A lysine on one β-strand of the target, a DUF3291 domain-containing protein from Flavobacteriaceae, sits at the center of the site, with nanobody aspartates pairing with its charge and hydrophobic side chains lying along its stem. All structures here are models, and every effect on binding is a computed estimate that no experiment has tested.

Target sequence: MELLAETDKLKLEFEQELAVLTEKLSGKVLLEDEFYGNPNCGIIDSENKWAIIAGIHLTFWKLNQTKKYRNESFEWIHSLRMKNKKTVEILTDPWSEKSSIWELNTENAELKKIKDFTDYRNKEYFESVEW

Starting nanobody (VHH) sequence: QVQLQESGGGLVQAGGSLRLSCATSTHTVNNYDPAWFRQAPGKEREFVAVLDLLAGSADYANSVKNRFTISRDNAKNTVYLQMNSLKPEDTAVYYCAAIDDYFAIYSGNKEDNWGQGTQVTVSS

Predicted structure:
Amino acid sequence: MELLAETDKLKLEFEQELAVLTEKLSGKVLLEDEFYGNPNCGIIDSENKWAIIAGIHLTFWKLNQTKKYRNESFEWIHSLRMKNKKTVEILTDPWSEKSSIWELNTENAELKKIKDFTDYRNKEYFESVEW
Amino acid sequence: QVQLQESGGGLVQAGGSLRLSCATSTHTVNNYDPAWFRQAPGKEREFVAVLDLLAGSADYANSVKNRFTISRDNAKNTVYLQMNSLKPEDTAVYYCAAIDDYFAIYSGNKEDNWGQGTQVTVSS
């Protein structure tokens, strides 16, 4: 199992195409999610109320409920970062013609596109992406 | 997969009311947003209502707003569609659906879980 994210109570790991969210004390599996390809990244809420697993698609887990986000315009999530307490910013594959930045509202699971991301379009791969 | 069984359809006069039920086979319905779609003869299946469980809100097609209400009873694993002020144009086969994808809420794709449908006929 490779580690994607971890808090004091939860860990998010993967083995190949299977991602797993686990409660550390009990060993209870809270979520299993299968990907096409390996998951790329994840975030766990600092108060342990929600989590995100992302790769070709994005899965949002909150209080034992889940929602998946799968669309050809929203594929291959490269990076996740917190914008503020309630909002996660999402970057899709920076080298894709469809690359874009999105925001997910962690209170209601609403997703909106913020802008196209053209900074790396038609450029060689870099080890790090500024966004 | 989730198995879905609709019931409660029938013949009703215009202006009447009907409540559809959708029984689910599993407690994993928390991974799906319940929805209703309908299909009149010779037309494409169209969105009626969805319950967004994470947002705690419902959304409706404009043609049924303020007349139809989607709801869920978790203890009974049952989803309802209360239909009031029915019109002849509401005549259709109504399908219960379990939607697991944010982008598919209003279109319903082949890979969503669907019931077999229940006929609602509204006479003038």

Numbering is sequential along each chain, with no antibody scheme, and mutations are always in the binder. The central lysine is target K67, which forms salt bridges with binder D33 (CDR1) and D52 (CDR2). Binder L54 rests against target F60, K62, Q65, K67 and A109. In CDR3, binder D100 and Y102 hydrogen bond to the backbone of target K68, while binder F103 lies among target Y69, R70, N71, F74, W102 and L111. The starting design is the first lead.

The L53V+Y102M+F103I mutant is predicted to underperform the current lead by a wide margin. It has no reliable docked model, so its new contacts are unknown. Binder L53 only grazes target Q65, but the CDR3 rings cover target Y69 and L111, and aliphatic replacements may fill that surface poorly.

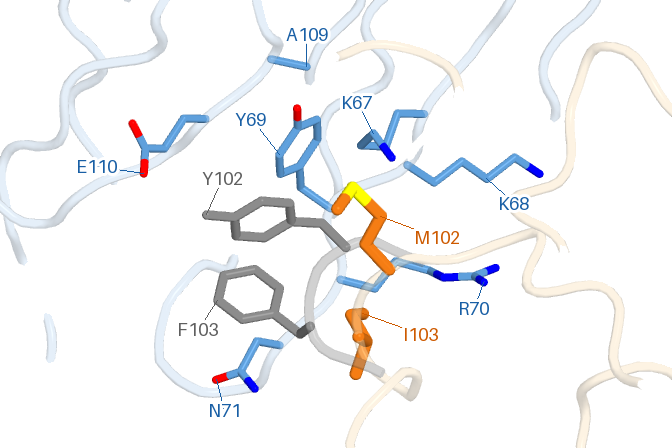
F103I and Y102M overlaid on the earlier pose near target K67, Y69 and R70, with old side chains gray, new ones orange and target residues blue. The close-ups each come from a single predicted structure, whose polar contacts are dashed; a bond that most other predictions lack is treated as absent in the text.

Set against the current lead, D52L+A55I+Y102F is far inferior in predicted binding, and no dependable pose emerges. Leucine cannot replace the salt bridge from binder D52 to target K67. Isoleucine adds bulk beside target N108, and phenylalanine drops the tyrosine hydroxyl. Any of these could contribute.

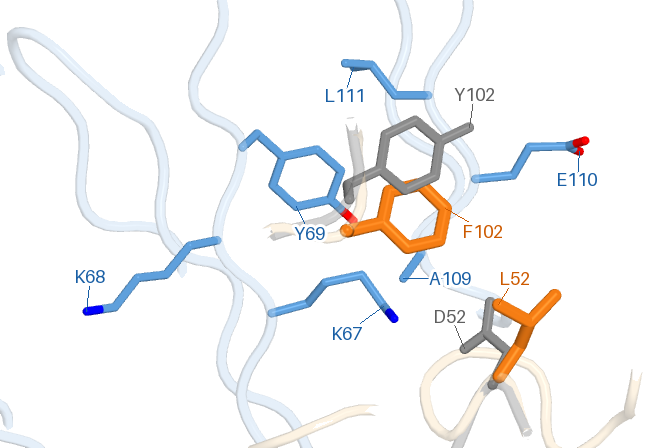
Y102F and D52L overlaid on the earlier pose near target K67, Y69 and L111.

For N31I+Y102W+F103D, the prediction is sharply reduced binding. The model cannot place this mutant with certainty. Binder N31 in CDR1 gives up the amide that hydrogen bonds to target T66, and the ring at 102 grows. F103D puts a charge into a largely hydrophobic patch, which is probably costly.

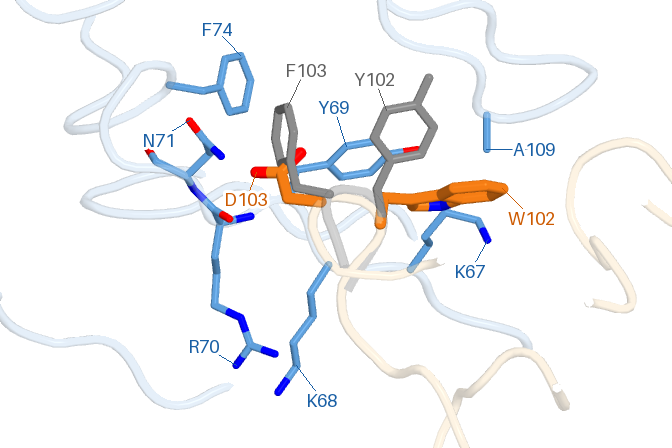
Y102W and F103D overlaid on the earlier pose near target K67, Y69 and F74.

Predicted affinity for L54M+A55Y+D100Y goes down steeply, with no trustworthy binding mode. The mutant changes the CDR2 packing against target F60 and N108 and removes the acid that pairs with target R70. These effects cannot be separated.

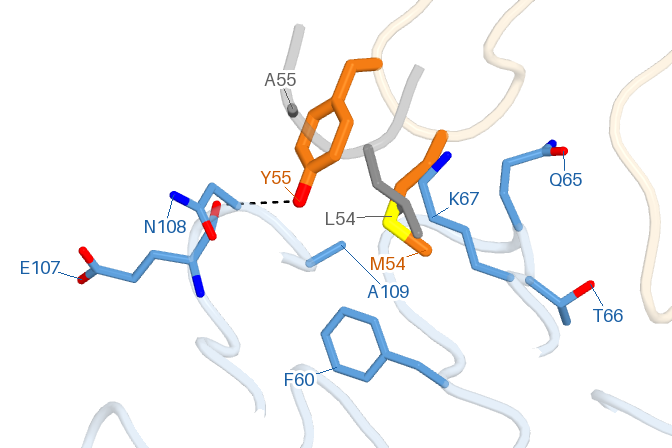
L54M and A55Y near target F60, K67 and N108.

The A55S+D101Y+F103Y mutant falls far short of the current lead in modeled binding, and its placement is uncertain. Binder D101 can no longer form its salt bridge with target R70. Serine brings a hydroxyl toward target N108, and tyrosine brings another into the hydrophobic patch, where it may lack a partner.

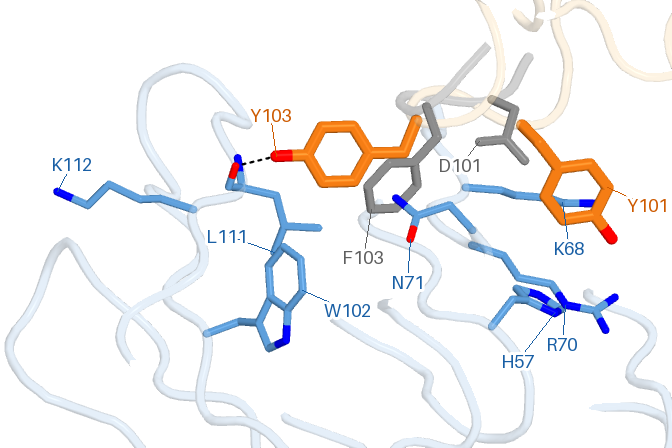
F103Y and D101Y near target K68, R70 and L111.

When L54A+D100N+F103V is compared with the current lead, its predicted binding is much weaker. No convincing complex forms. Shrinking binder residues 54 and 103 would be expected to leave gaps over target F60 and Y69, while asparagine neutralizes the charge facing target R70.

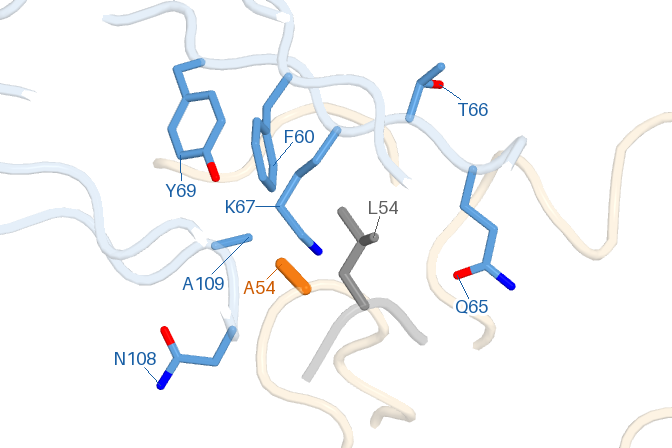
L54A overlaid on the earlier pose near target F60, K67 and A109.

With L53F+L54F+D100E, the computed call is enhanced binding. Binder F53 lies against target L63 and Q65, where leucine made only glancing contact. F54 keeps the leucine's partners and adds target T66 and N108. E100 retains the backbone hydrogen bond to target K68, and its salt bridge moves from R70 to K68. Binder N31 trades its bond to target T66 for a backbone hydrogen bond with Q65, and binder D101 loses its packing and salt bridge with target R70.

Broader aromatic coverage by CDR2 plausibly outweighs those losses, though no single mutation can be credited. All three carry forward in the new lead.

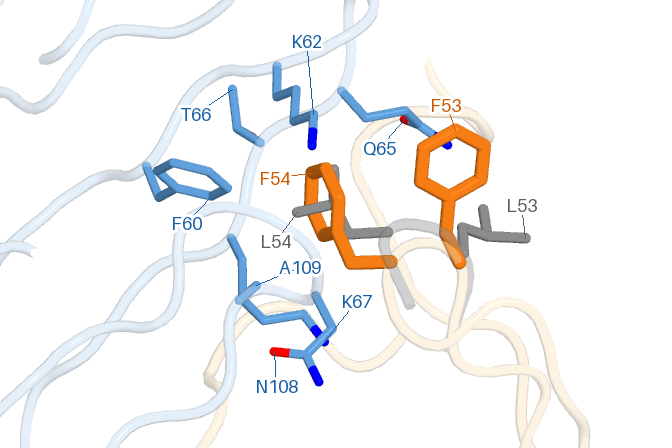
L54F and L53F near target F60, K62, Q65 and K67.

Predicted affinity for D52N+F53V+Y102I drops heavily, and the pose is unresolved. Asparagine has nearly the shape of aspartate but no charge to offer target K67. The other mutations remove the rings lying on target L63 and Q65 and on target K67 and Y69, so both charge pairing and packing may suffer.

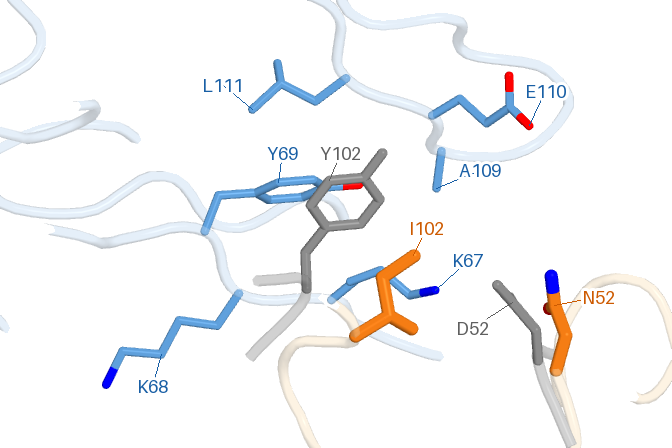
Y102I and D52N overlaid on the earlier pose near target K67, Y69 and L111.

The Y102W+I105K+E111D mutant outperforms the current lead in predicted binding. Binder W102 still packs against target K67, Y69 and L111 and keeps the backbone bond to K68, but loses tyrosine's contact with E110 and its hydrogen bond to the L111 backbone. Nearby in CDR3, I105 only brushed target K67, whereas K105 forms a salt bridge with target E110. Binder residue 111 makes no lasting contact in either form. Binder D52 ends up near the like charge of target E110, and the bond from binder N31 to target Q65 disappears.

The new charge pair may explain the gain. Y102W also appeared alongside N31I and F103D, so its own companions may have caused that earlier loss. This mutant becomes the lead.

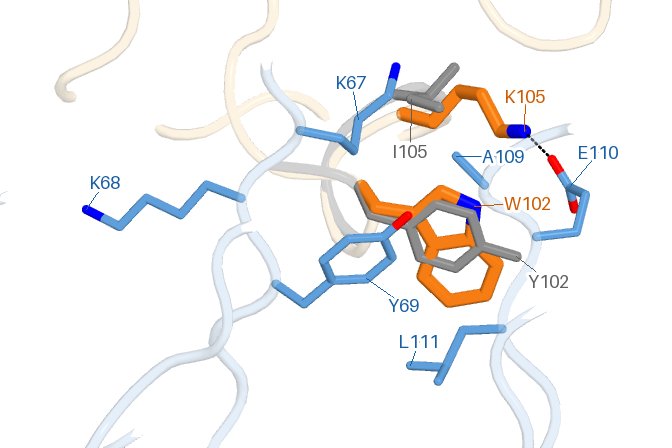
Y102W and I105K near target K67, Y69 and E110.

Against the current lead, A58T+Y106R+D112H is computed to be inferior. Binder residue 58 is in CDR2 and the others are in CDR3, and none holds a steady target contact before or after. Binder E100 even regains a salt bridge with target K68, so the contacts do not explain the decline.

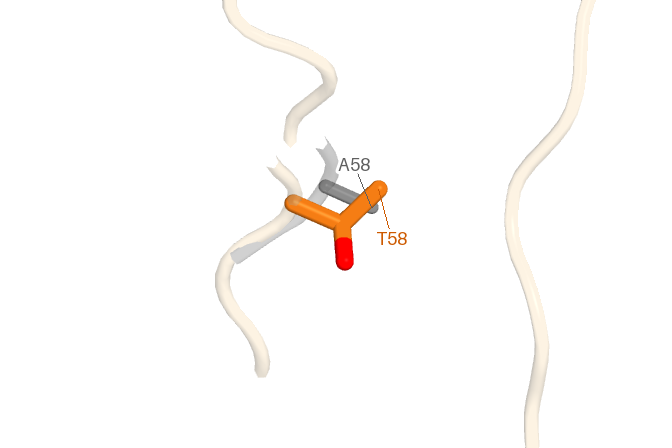
A58T, with no target residue close enough to draw.

For A58T+Y106R+G108P, the model calls for greatly reduced binding and finds no reliable pose. None of these binder positions steadily touches the target in the lead. An effect on loop shape is possible, since proline restricts a backbone that glycine leaves flexible.

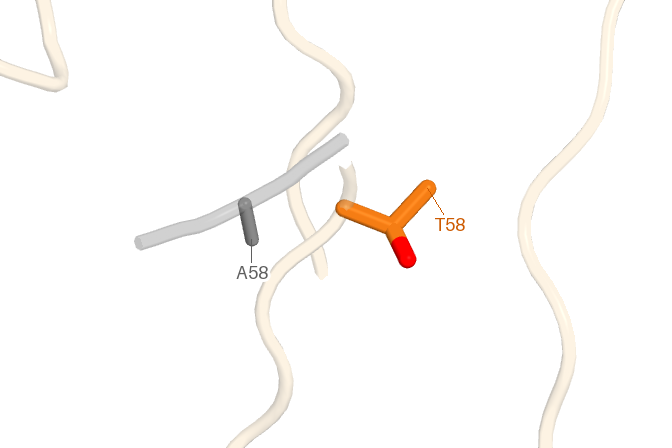
A58T, shown without target residues because none lies near enough.

Expected affinity for D33E+F53K+E100Q goes far down, with no credible docking. Glutamate keeps the charge at binder position 33, but its extra length may misalign the pairing with target K67. F53K replaces the ring on target Q65 with a cation beside a lysine-rich strand, and E100Q removes an acid next to target K68.

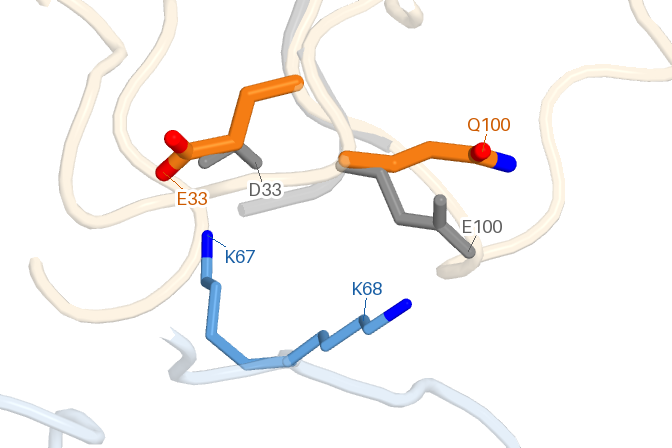
E100Q and D33E overlaid on the earlier pose near target K67 and K68.

The Y106R+G108P+D112H mutant is predicted to bind better than the current lead. The mutated CDR3 residues still make no steady target contact, and the differences appear elsewhere. Binder V29 in CDR1 now packs against target V29, L30 and L31, and binder D52 is no longer close to target E110. Contacts from binder N30 to target Q65 and from binder F54 to target T66 are lost.

An indirect shift in loop shape or docking angle may be responsible. Each of these mutations also occurred in a weaker mutant containing A58T, which makes A58T a suspect, although it is never tested alone. All three are kept in the new lead.

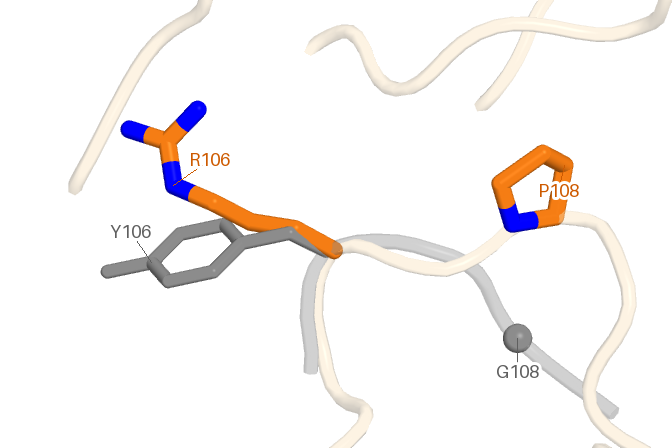
Y106R and G108P, with the old binder overlaid on the new pose and no target residue near enough to draw.

Compared with the current lead, N30G+Y32G+F53H is far inferior in modeled binding. Binder N30 had packed on target L31 and hydrogen bonded to the E32 backbone. Binder Y32 had lain on target T66 and K68, with a backbone bond to Q65. The glycines make only faint contact, while H53 still rests on target Q65.

Binder V29 also loses target V29, and binder N31 loses its hydrogen bonds with target N64 and Q65. A loosened CDR1 is the likely cause, and a salt bridge gained between binder E100 and target K68 does not compensate.

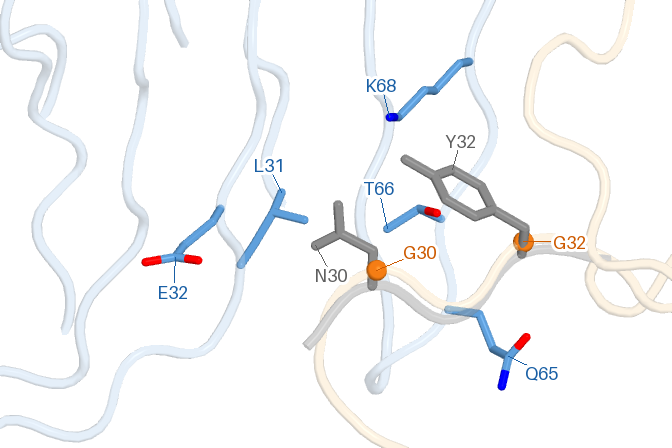
Y32G and N30G near target L31, E32, T66 and K68.

With Y32H+F54E+F103I, the prediction is a large loss of binding, and no stable placement is found. The ring over target T66 and K68 becomes smaller and more polar, and the ring on target Y69 and F74 is removed. Although lysines surround binder position 54, glutamate is probably a poor substitute for a ring covering their stems and target F60.

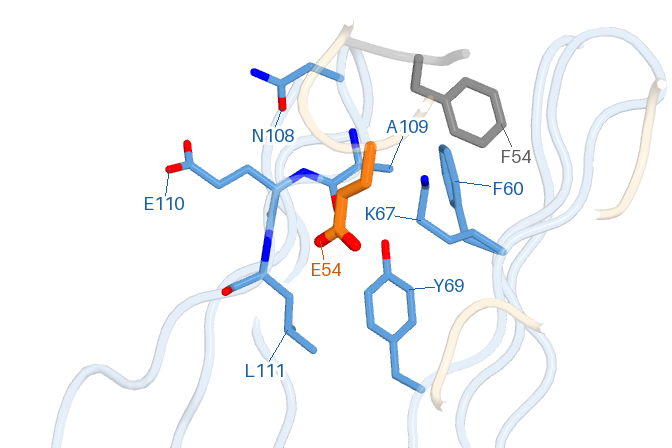
F54E overlaid on the earlier pose near target F60, K67 and A109.

Predicted affinity for N30P+D52S+F103W falls sharply, leaving the pose undetermined. Proline constrains CDR1 where binder N30 meets target L31 and E32, and serine cannot form the salt bridge with target K67. Tryptophan keeps position 103 aromatic but may be too large for the space between target Y69, F74 and L111.

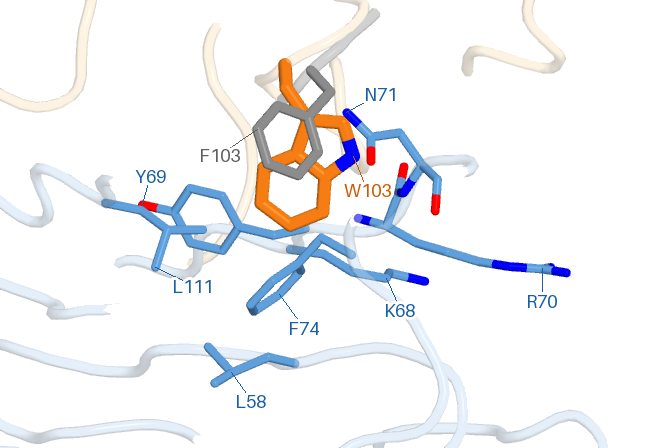
F103W overlaid on the earlier pose near target Y69, F74 and L111.

The N30F+F53S+D101W mutant is expected to underperform the current lead badly. Binder W101 packs against target H57, K68, Y69 and R70, where aspartate made little contact, and binder E100 gains packing and a salt bridge with target K68. However, F30 loses asparagine's hold on target L31 and E32, and S53 only skims target Q65 and K67. Binder V29 leaves its hydrophobic patch, and binder D52 again approaches target E110. The added CDR3 contact apparently cannot offset these changes.

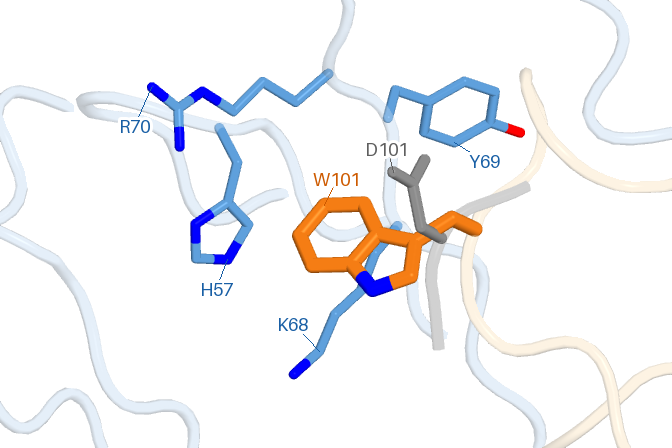
D101W near target H57, K68, Y69 and R70.

The best design overall is L53F+L54F+D100E+Y102W+I105K+Y106R+G108P+E111D+D112H. It has a confidently modeled interface and is predicted to bind far better than the starting nanobody.

Final sequence: QVQLQESGGGLVQAGGSLRLSCATSTHTVNNYDPAWFRQAPGKEREFVAVLDFFAGSADYANSVKNRFTISRDNAKNTVYLQMNSLKPEDTAVYYCAAIEDWFAKRSPNKDHNWGQGTQVTVSS

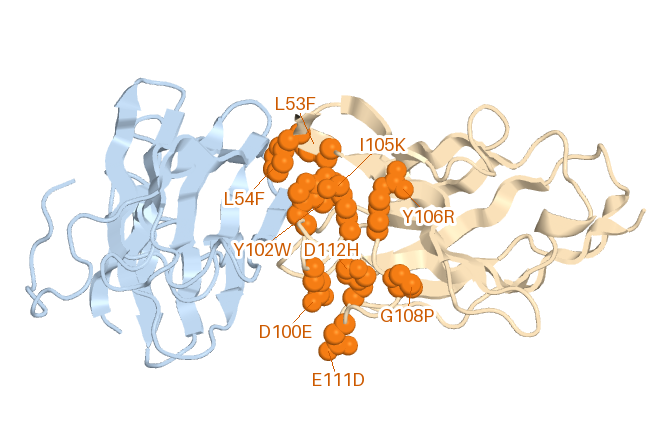
The whole final complex, with the target pale blue, the binder pale orange and side chains that differ from the start as orange spheres.

The predictions favor a binder that follows the target strand from Q65 to Y69, combining backbone hydrogen bonds, acids and aromatic packing. Binder D33 and D52 should stay as aspartates facing target K67. Phenylalanine suits binder position 53, against target Q65, and position 54, over target F60 and the stems of K62 and K67. Position 102 favors tryptophan or tyrosine along target K67 and Y69. Position 103 favors phenylalanine against target Y69, F74 and L111, and every mutant replacing it has much weaker predicted binding.

In CDR1, the models favor hydrophobic V29 on target V29, L30 and L31, hydrogen-bonding N30 and N31, and aromatic Y32 over target T66 and K68. Binder D33 and framework R72 also hydrogen bond to target Q65. The salt bridges from binder E100 and K105 seem less central, since neither persists in the final model.

The predictions argue against neutralizing the acids at target K67, shrinking or charging the interface rings, trimming CDR1 to glycine and, more tentatively, A58T. Because the mutations come in groups, these preferences are inferences about combinations, and a new contact appears useful only when the rest of the interface holds.